Mutating a nanobody against a bacterial reactive intermediate/imine deaminase

The target, a bacterial reactive intermediate/imine deaminase: MVAGELVFTSGQIGIDPKTSEMVEGGFEAQAEQVLRNLAAVLEAAGSDMSQVLKTTVFLADMDDFNKMNEIYRRHFKEDPPARSTVQVARLPRNARIEIEAVALVRK

The starting nanobody, numbered sequentially rather than by an antibody scheme: QVQLVESGGGLVQAGGSLRLSCAASGSDISEYDTGWYRQAPGKQRELVAAITYNGGIYYADSVKGRFTLSRDNAKNTVYLQMNSLKPEDTAVYYCNVEGNKAYWGQGTQVTVSS

In silico complex, binder last:
Amino acid sequence: MVAGELVFTSGQIGIDPKTSEMVEGGFEAQAEQVLRNLAAVLEAAGSDMSQVLKTTVFLADMDDFNKMNEIYRRHFKEDPPARSTVQVARLPRNARIEIEAVALVRK
Amino acid sequence: QVQLVESGGGLVQAGGSLRLSCAASGSDISEYDTGWYRQAPGKQRELVAAITYNGGIYYADSVKGRFTLSRDNAKNTVYLQMNSLKPEDTAVYYCNVEGNKAYWGQGTQVTVSS
């Protein structure tokens, strides 16, 4: 199938867009904020979370993987996009999670 | 189309070992998150172990130190070595790949008798 126009997002971290500060509340709060930030960026580009084809998830600590997986699936419910997770030594601003996506533009 | 075939389940006494295999076809599993889930009767499916694209590994606390996940990319297969098995480990074990949609195997039964 030929895909339509594509959107490529930058990596999103758990920064509250109103304050420009990393959210407090540990990994879960950061992961929730990352996914909200991703949704907002996709909407601004004429896409949405249901149009995502592929994600790349960066984790600083593999002990967070199951928490990431549970939160992630609430935002990509029935048929999640392809996912590649990468364990890294450190993320910008000591973030615990970063997500980037490739999506289709809505028609 | 991705197909996943689990094998290696069975009946074992507590303290014993089993090795589960998940052979994949139709996609290269090294490009995606791959893992094992289990579901005991009357319980929700839970993540047991996962391996990431670049080889990061997660284990659930209940199996850490007893189970070992490995991947053989040449055979397109992941393995779960289960040692020091307990009756609580009794469940159907499912292989999962997070490709262009989530793919699941048919499941393989593991039964641990006391």

No experiments stand behind these structures or binding outcomes; all are predictions.

The first mutant carried Y58F and N96H. The binder's Tyr58, in CDR2, lay against target helix residues Met62, Phe65 and Asn66, while Asn96 in CDR3 grazed target Arg73. When binding was modelled, the pair hurt it. No reliable pose emerged, so I couldn't tell whether the missing hydroxyl or the bulkier histidine was responsible. The starting design remained the parent, the best design so far.

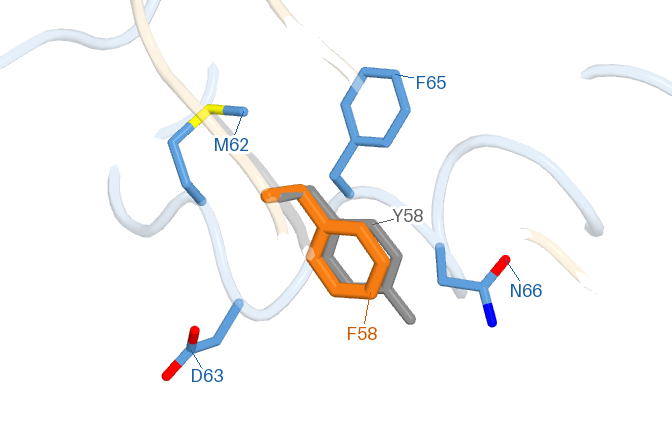
Y58F beside target Met62, Asp63, Phe65 and Asn66, with the old side chain gray, the new one orange and target residues blue. The close-ups each come from a single predicted structure, whose polar contacts are dashed; the discussion ignores those that don't recur across predictions.

Next came G56A and I57H in CDR2. Both original residues brushed target Met62, and Gly56 also reached target Gln87. Predicted binding moved in neither direction, and the parent stayed. The new alanine rested on both target residues while the histidine remained peripheral, suggesting room for a methyl group but little reward for it.

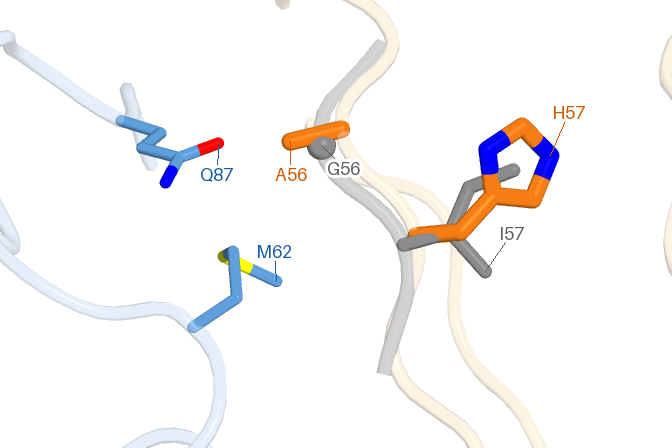
G56A and I57H near target Met62 and Gln87.

Y32G and D33E changed CDR1, where Tyr32 leaned on target Ala82. Binder Asp33 made a salt bridge and a backbone hydrogen bond with target Arg83, hydrogen-bonded to both side chain and backbone of target Thr85, and sat against target Phe65 and Ser84. Predicted affinity fell far below the parent's, with no dependable pose. Glutamate's extra methylene may have pushed the carboxylate out of that network, though glycine could also have loosened the loop.

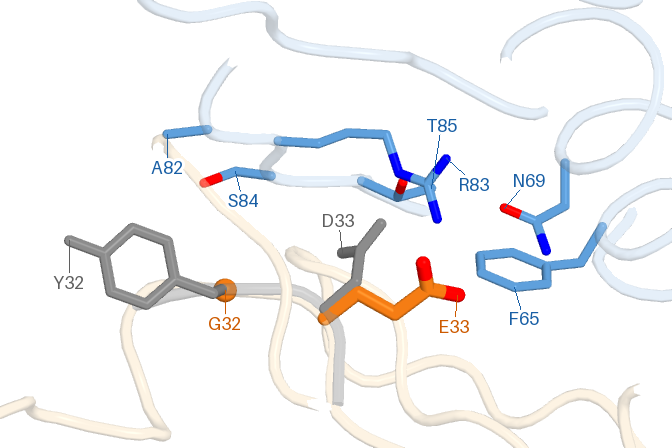
D33E and Y32G laid onto the parent's pose, with target Phe65, Asn69 and Ala82 through Thr85.

D33N and Y58R altered both the aspartate paired with target Arg83 and the tyrosine covering target Met62 and Phe65. The combination badly hurt computed binding, and the nanobody could not be placed with confidence. Asparagine cannot form a salt bridge, and arginine brings charge to a largely nonpolar patch, so either could have been responsible.

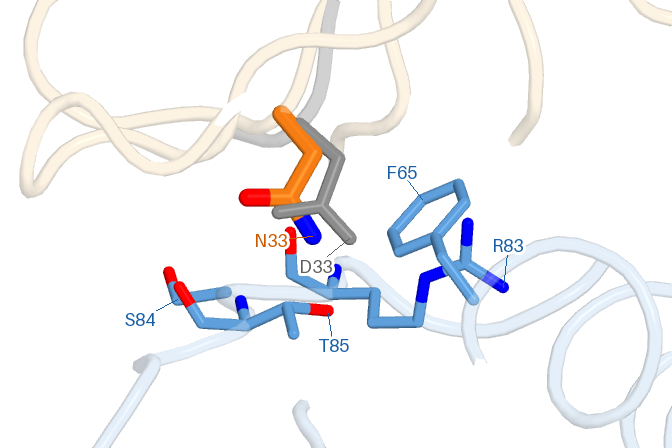
D33N on the parent's pose, among target Phe65, Arg83, Ser84 and Thr85.

Y58M replaced the same helix-facing ring, while K101L replaced a CDR3 lysine that skimmed target Asp79 and Pro80. The direction of predicted binding was steeply downward. There was no trustworthy pose to inspect, but a flexible methionine may have been a poor substitute for a flat ring against target Phe65.

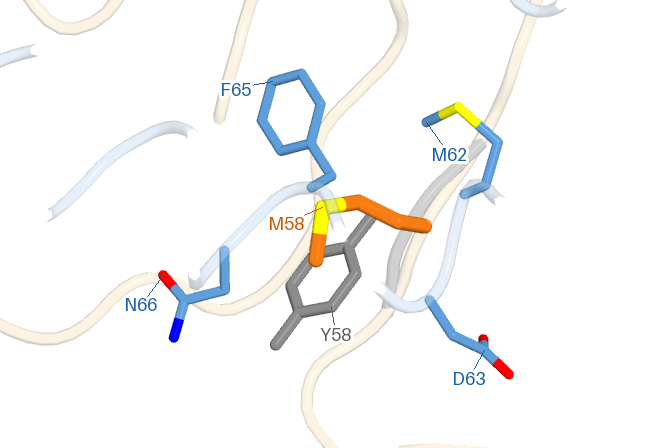
Y58M on the parent's pose, facing target Met62, Asp63, Phe65 and Asn66.

Y32D and Y53I removed two binder rings: Tyr32 on target Ala82, and CDR2's Tyr53, which touched target Ser84 and shared a backbone hydrogen bond with target Thr85. Expected affinity roughly matched the parent's, and neither mutation was kept. The aspartate only grazed target Arg83, while the isoleucine preserved the backbone bond and contacted target Ser84 and Val86. Neither ring seemed essential, perhaps partly because isoleucine suits an extended backbone.

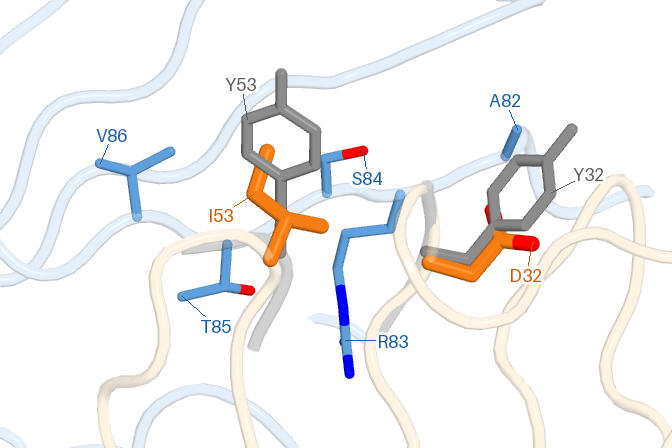
Y53I and Y32D along target Ala82 through Val86.

G99E and N100K lay in CDR3. Gly99 had a backbone hydrogen bond with target Ala82, and Asn100 lightly touched target Pro80 and Ala82. In the prediction these mutations helped binding, and the mutant became the parent. Binder Glu99 lost that backbone bond, Lys100 lay loosely along target Asp79 through Ala82, and binder Asp33 gained packing against target Arg83. A lysine near the target's aspartate may have been favorable, but such light contacts explained little.

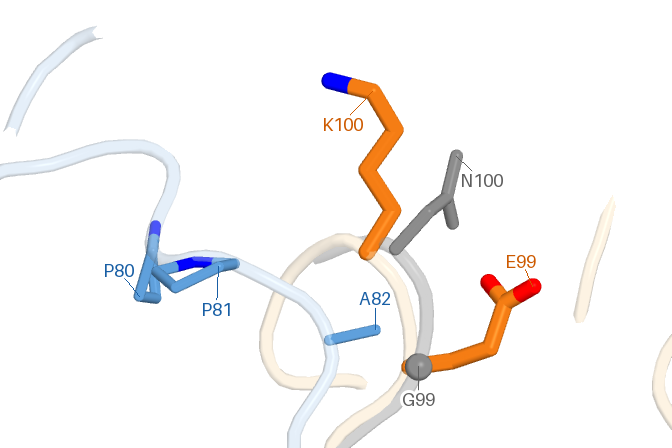
N100K and G99E beside target Pro80, Pro81 and Ala82.

Y53D and G56D put two acids into CDR2, where Tyr53 bonded to the backbone of target Thr85 and Gly56 bordered target Met62 and Gln87. Computed binding went down. Although binder Asp56 met target Met62 and hydrogen-bonded to the target's Gln87 backbone, position 53 lost its backbone bond. Binder Glu31, Thr52 and Asn54 also lost contacts with target Ser84, Phe65 and Val86, respectively. The local gains apparently could not offset a looser fit along the strand.

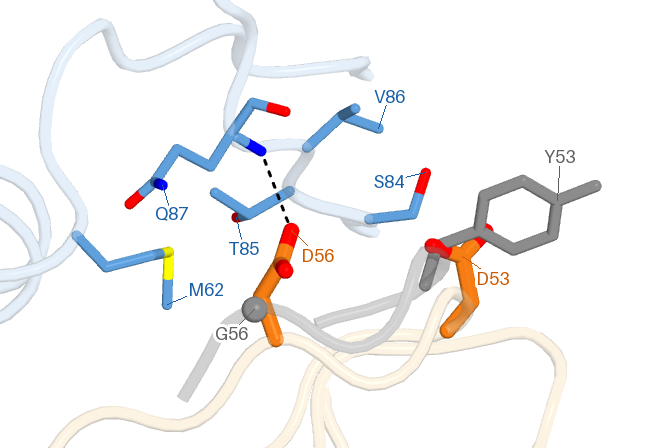
Y53D and G56D with target Met62 and Ser84 through Gln87.

I57R and Y58P changed an isoleucine at the edge of target Met62 and the tyrosine lying on the target helix. Modelled affinity dropped sharply relative to the parent, and no convincing pose was found. Proline removes the aromatic surface and a backbone hydrogen-bond donor, so it may have disturbed both the contact and the nanobody's own strand.

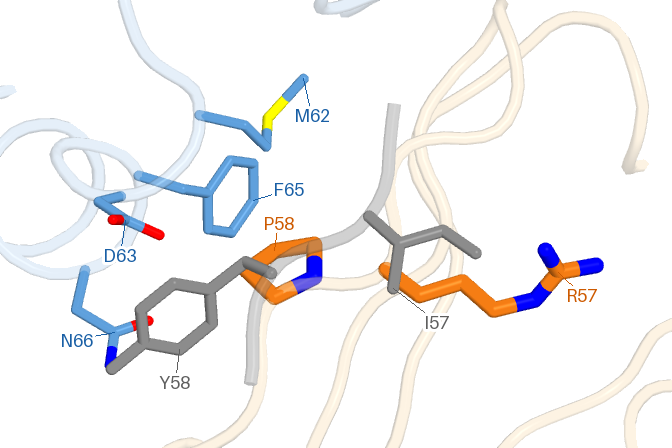
Y58P and I57R near target Met62, Asp63, Phe65 and Asn66.

D28T and K101P followed. Asp28 in CDR1 had no persistent target contact, and Lys101 just reached target Pro80. The pair helped predicted binding and was carried forward into a new parent. Neither new residue held onto the target, but binder Lys100 now formed a salt bridge with target Asp79, a hydrogen bond to the target's Pro80 backbone and a contact with its Ala82. Proline plausibly steadied the loop and aimed its neighbor, although D28T may have contributed.

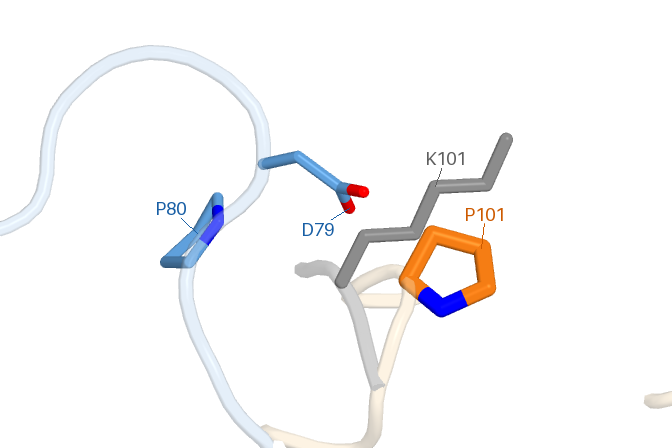
K101P beside target Asp79 and Pro80.

E31L and E99L swapped two acids for leucines. Glu31 in CDR1 hydrogen-bonded through its backbone to target Ser84, and Glu99 brushed target Pro81 and Ala82. Expected binding turned strongly downward. Binder Leu31 kept its bond and Leu99 reached target Phe65, but binder Asp33 lost its backbone bond to target Arg83 and its packing there and on target Ser84. New hydrophobic contact seemed to come at the expense of the central polar network.

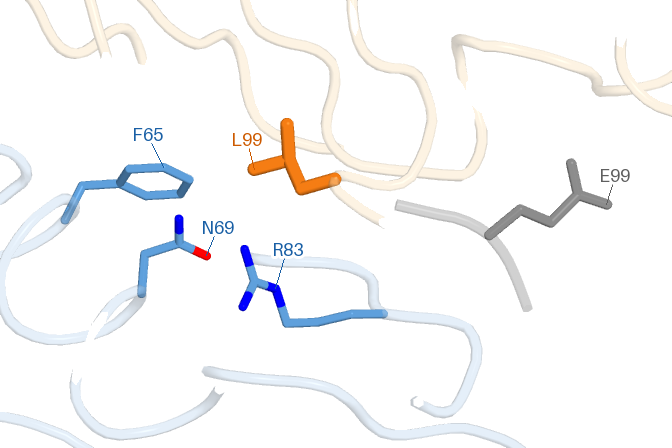
E99L with target Phe65, Asn69 and Arg83, the parent laid onto the mutant's pose.

E31K and Y53K changed residues whose backbones bonded to target Ser84 and Thr85, respectively. Predicted affinity was far lower than the parent's, and the binding mode was unresolved. Added positive charge near target Lys54 and Arg83 could have been repulsive, but that was only an inference.

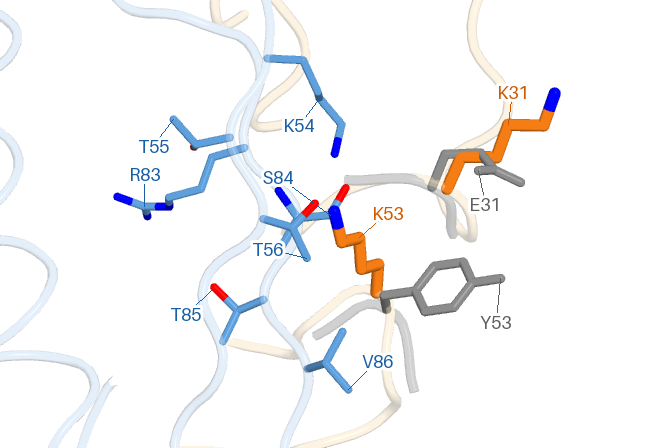
Y53K and E31K on the parent's pose, with target Lys54 through Thr56 and Arg83 through Val86.

D33E and I57N lengthened the aspartate bridging target Arg83 and Thr85 and replaced the isoleucine bordering target Met62. Modelling indicated that they hurt binding severely, leaving no credible pose. D33E had now fared badly with two different partners, suggesting that this site needed aspartate's short reach as well as its charge.

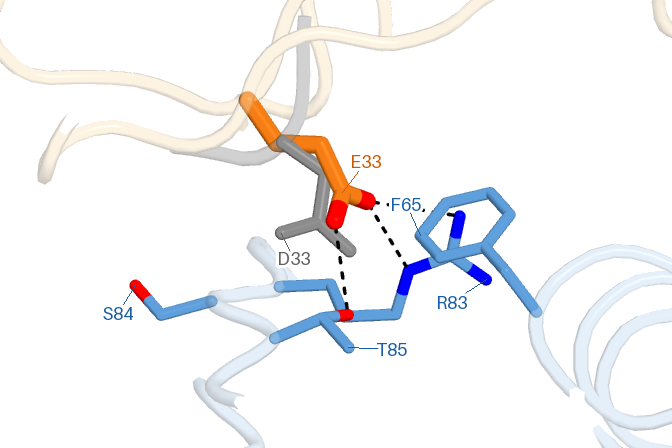
D33E among target Phe65, Arg83, Ser84 and Thr85.

G56V and I57L altered two residues in glancing contact with target Met62, the glycine also with target Gln87. Computed binding headed sharply down. Valine packed against both, as alanine had, and leucine stayed marginal, so the contacts did not explain the loss. Possibly the CDR2 turn could accommodate alanine but was strained by a beta-branched residue.

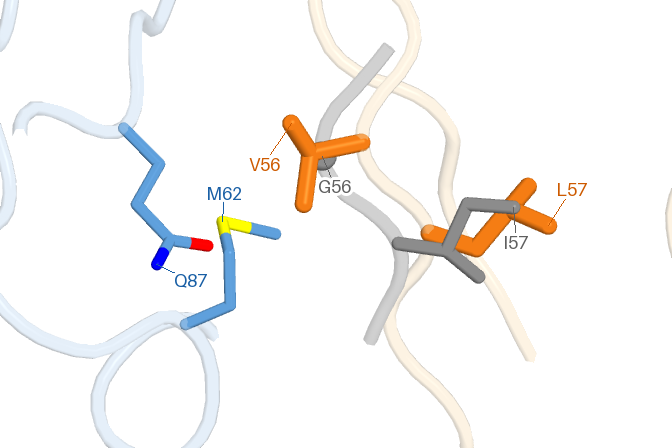
G56V and I57L next to target Met62 and Gln87.

D33T and T52I replaced the acid paired with target Arg83 and a CDR2 threonine nestled among target Met62, Phe65 and Thr85. Affinity was predicted to decrease greatly from the parent's, and no pose was secure. Loss of the salt bridge was a likely cause, and the larger isoleucine may also have crowded its site.

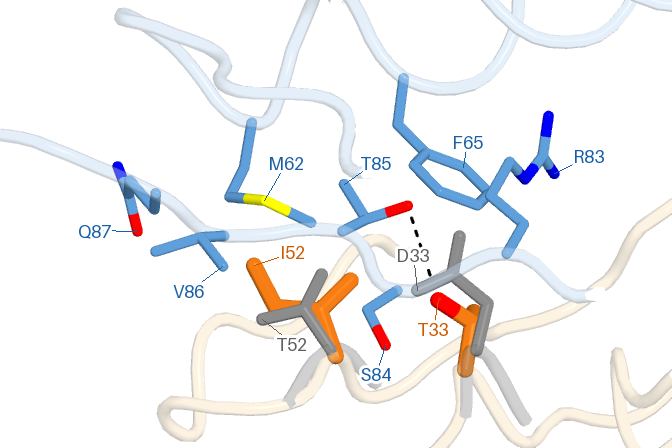
D33T and T52I with target Met62, Phe65 and Arg83 through Gln87.

Y53S and G56V changed the tyrosine backbone-paired with target Thr85 and the glycine near target Met62 and Gln87. Together they did heavy damage to modelled binding. Valine again contacted both of the glycine's neighbors on the target, but serine lost the backbone bond, and binder Thr52 came off target Phe65. This fitted the suspicion about valine, with weaker strand pairing as another possible cost.

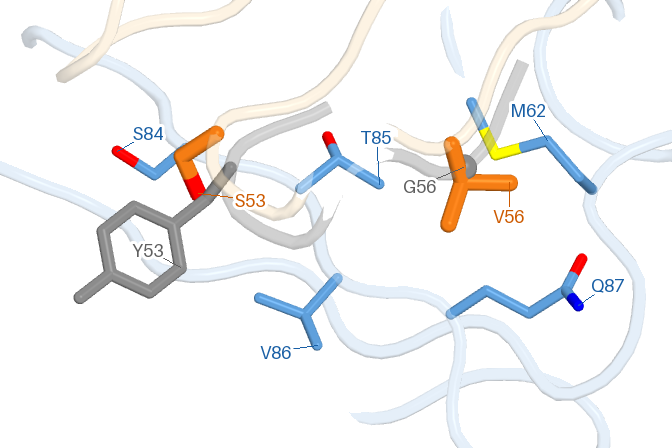
Y53S and G56V beside target Met62 and Ser84 through Gln87.

Y53F removed the hydroxyl from the tyrosine opposite target Thr85, and E99G restored glycine where glutamate skimmed target Pro81 and Ala82. The predicted direction for binding was downward. Phenylalanine kept the backbone bond, while glycine did not recover its original bond to target Ala82. The nearly unchanged contacts offered no clear reason, and either mutation could have mattered.

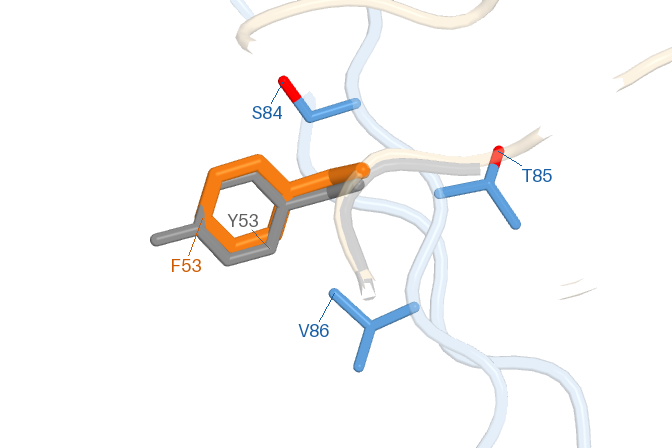
Y53F alongside target Ser84, Thr85 and Val86.

T52S trimmed the threonine against target Met62, Phe65 and Thr85. It came with E98Y in CDR3, where Glu98 formed a salt bridge with target Arg73 and both packed and backbone-paired with target Arg83. Computed affinity ended far below the parent's. The nanobody shifted, putting its Ser52 on target Gly25 and its Tyr98 against target Phe27, Glu28, Asp64 and Lys67. I read that as loss of the original anchoring.

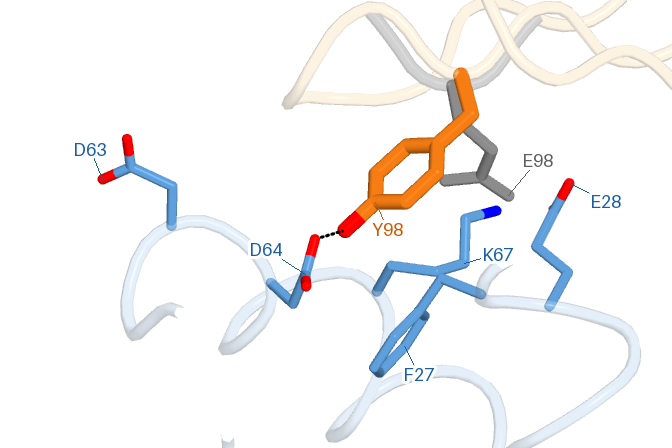
E98Y with target Phe27, Glu28, Asp63, Asp64 and Lys67, the parent laid onto the mutant's pose.

N54L and E98W replaced a CDR2 asparagine, which touched target Val86 and hydrogen-bonded to the target's Gln87 backbone, and the glutamate paired with target Arg73. They were predicted to hurt binding greatly. Leucine still met target Val86, and tryptophan lay on target Arg73 and Arg83 with the backbone pairing intact. However, the asparagine's hydrogen bond and the salt bridge vanished, as did bonds from binder Tyr37 to target Arg73 and binder Lys100 to target Pro80. Nonpolar bulk apparently could not replace those polar partners.

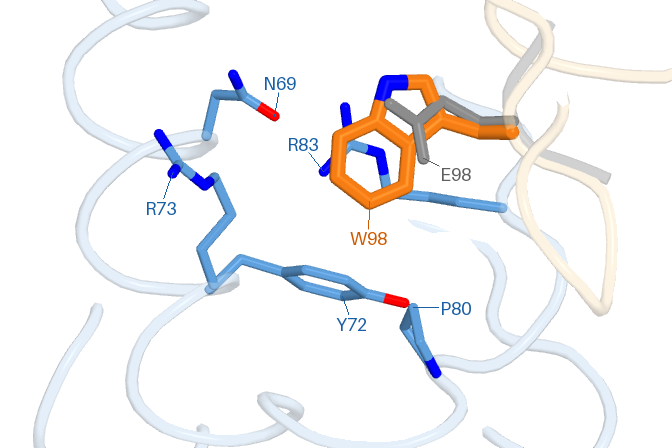
E98W among target Asn69, Tyr72, Arg73, Pro80 and Arg83.

The best design overall carried D28T, G99E, N100K and K101P. Its predicted binding was far better than the starting nanobody's, although confidence in the modelled interface was only moderate.

Its sequence: QVQLVESGGGLVQAGGSLRLSCAASGSTISEYDTGWYRQAPGKQRELVAAITYNGGIYYADSVKGRFTLSRDNAKNTVYLQMNSLKPEDTAVYYCNVEEKPAYWGQGTQVTVSS

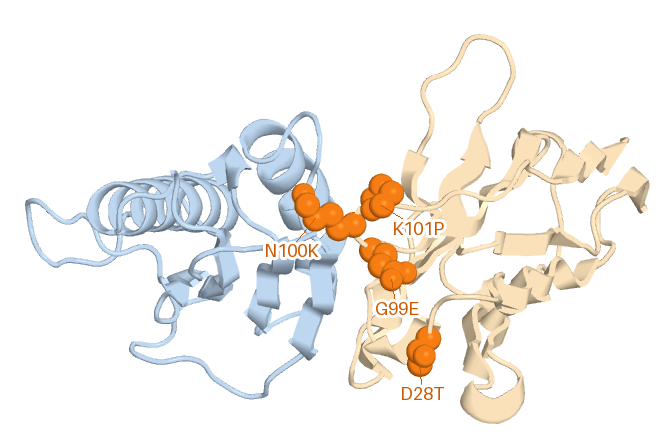
The final complex, with the target pale blue, the binder pale orange and side chains changed from the start as orange spheres.

For this target, the predictions favored a binder that paired its backbone with the target's Arg83 to Thr85 strand, through positions 33, 53 and 98, and met the nearby charges with opposite ones. That meant a short Asp33 for target Arg83 and Thr85, Glu98 for target Arg73, and Lys100 for target Asp79, best seen between binder Glu99 and Pro101. On the target's helical patch around Met62 and Phe65, they favored binder Tyr58 and a compact Thr52, with binder Asn54 bonding farther along the strand. Binder Tyr37, Leu47, Ala50 and Lys64 also contacted the target's helical face but were never varied.

The predictions argued against replacing binder Asp33 or Tyr58, and against aromatics at 98, valine at 56, small polar or charged residues at 53, and leucines at 31 and 99 together. Every mutation came with a partner, so these single-position preferences remained inferences. Overall, the models favored keeping the backbone pairing and salt bridges over adding hydrophobic contact.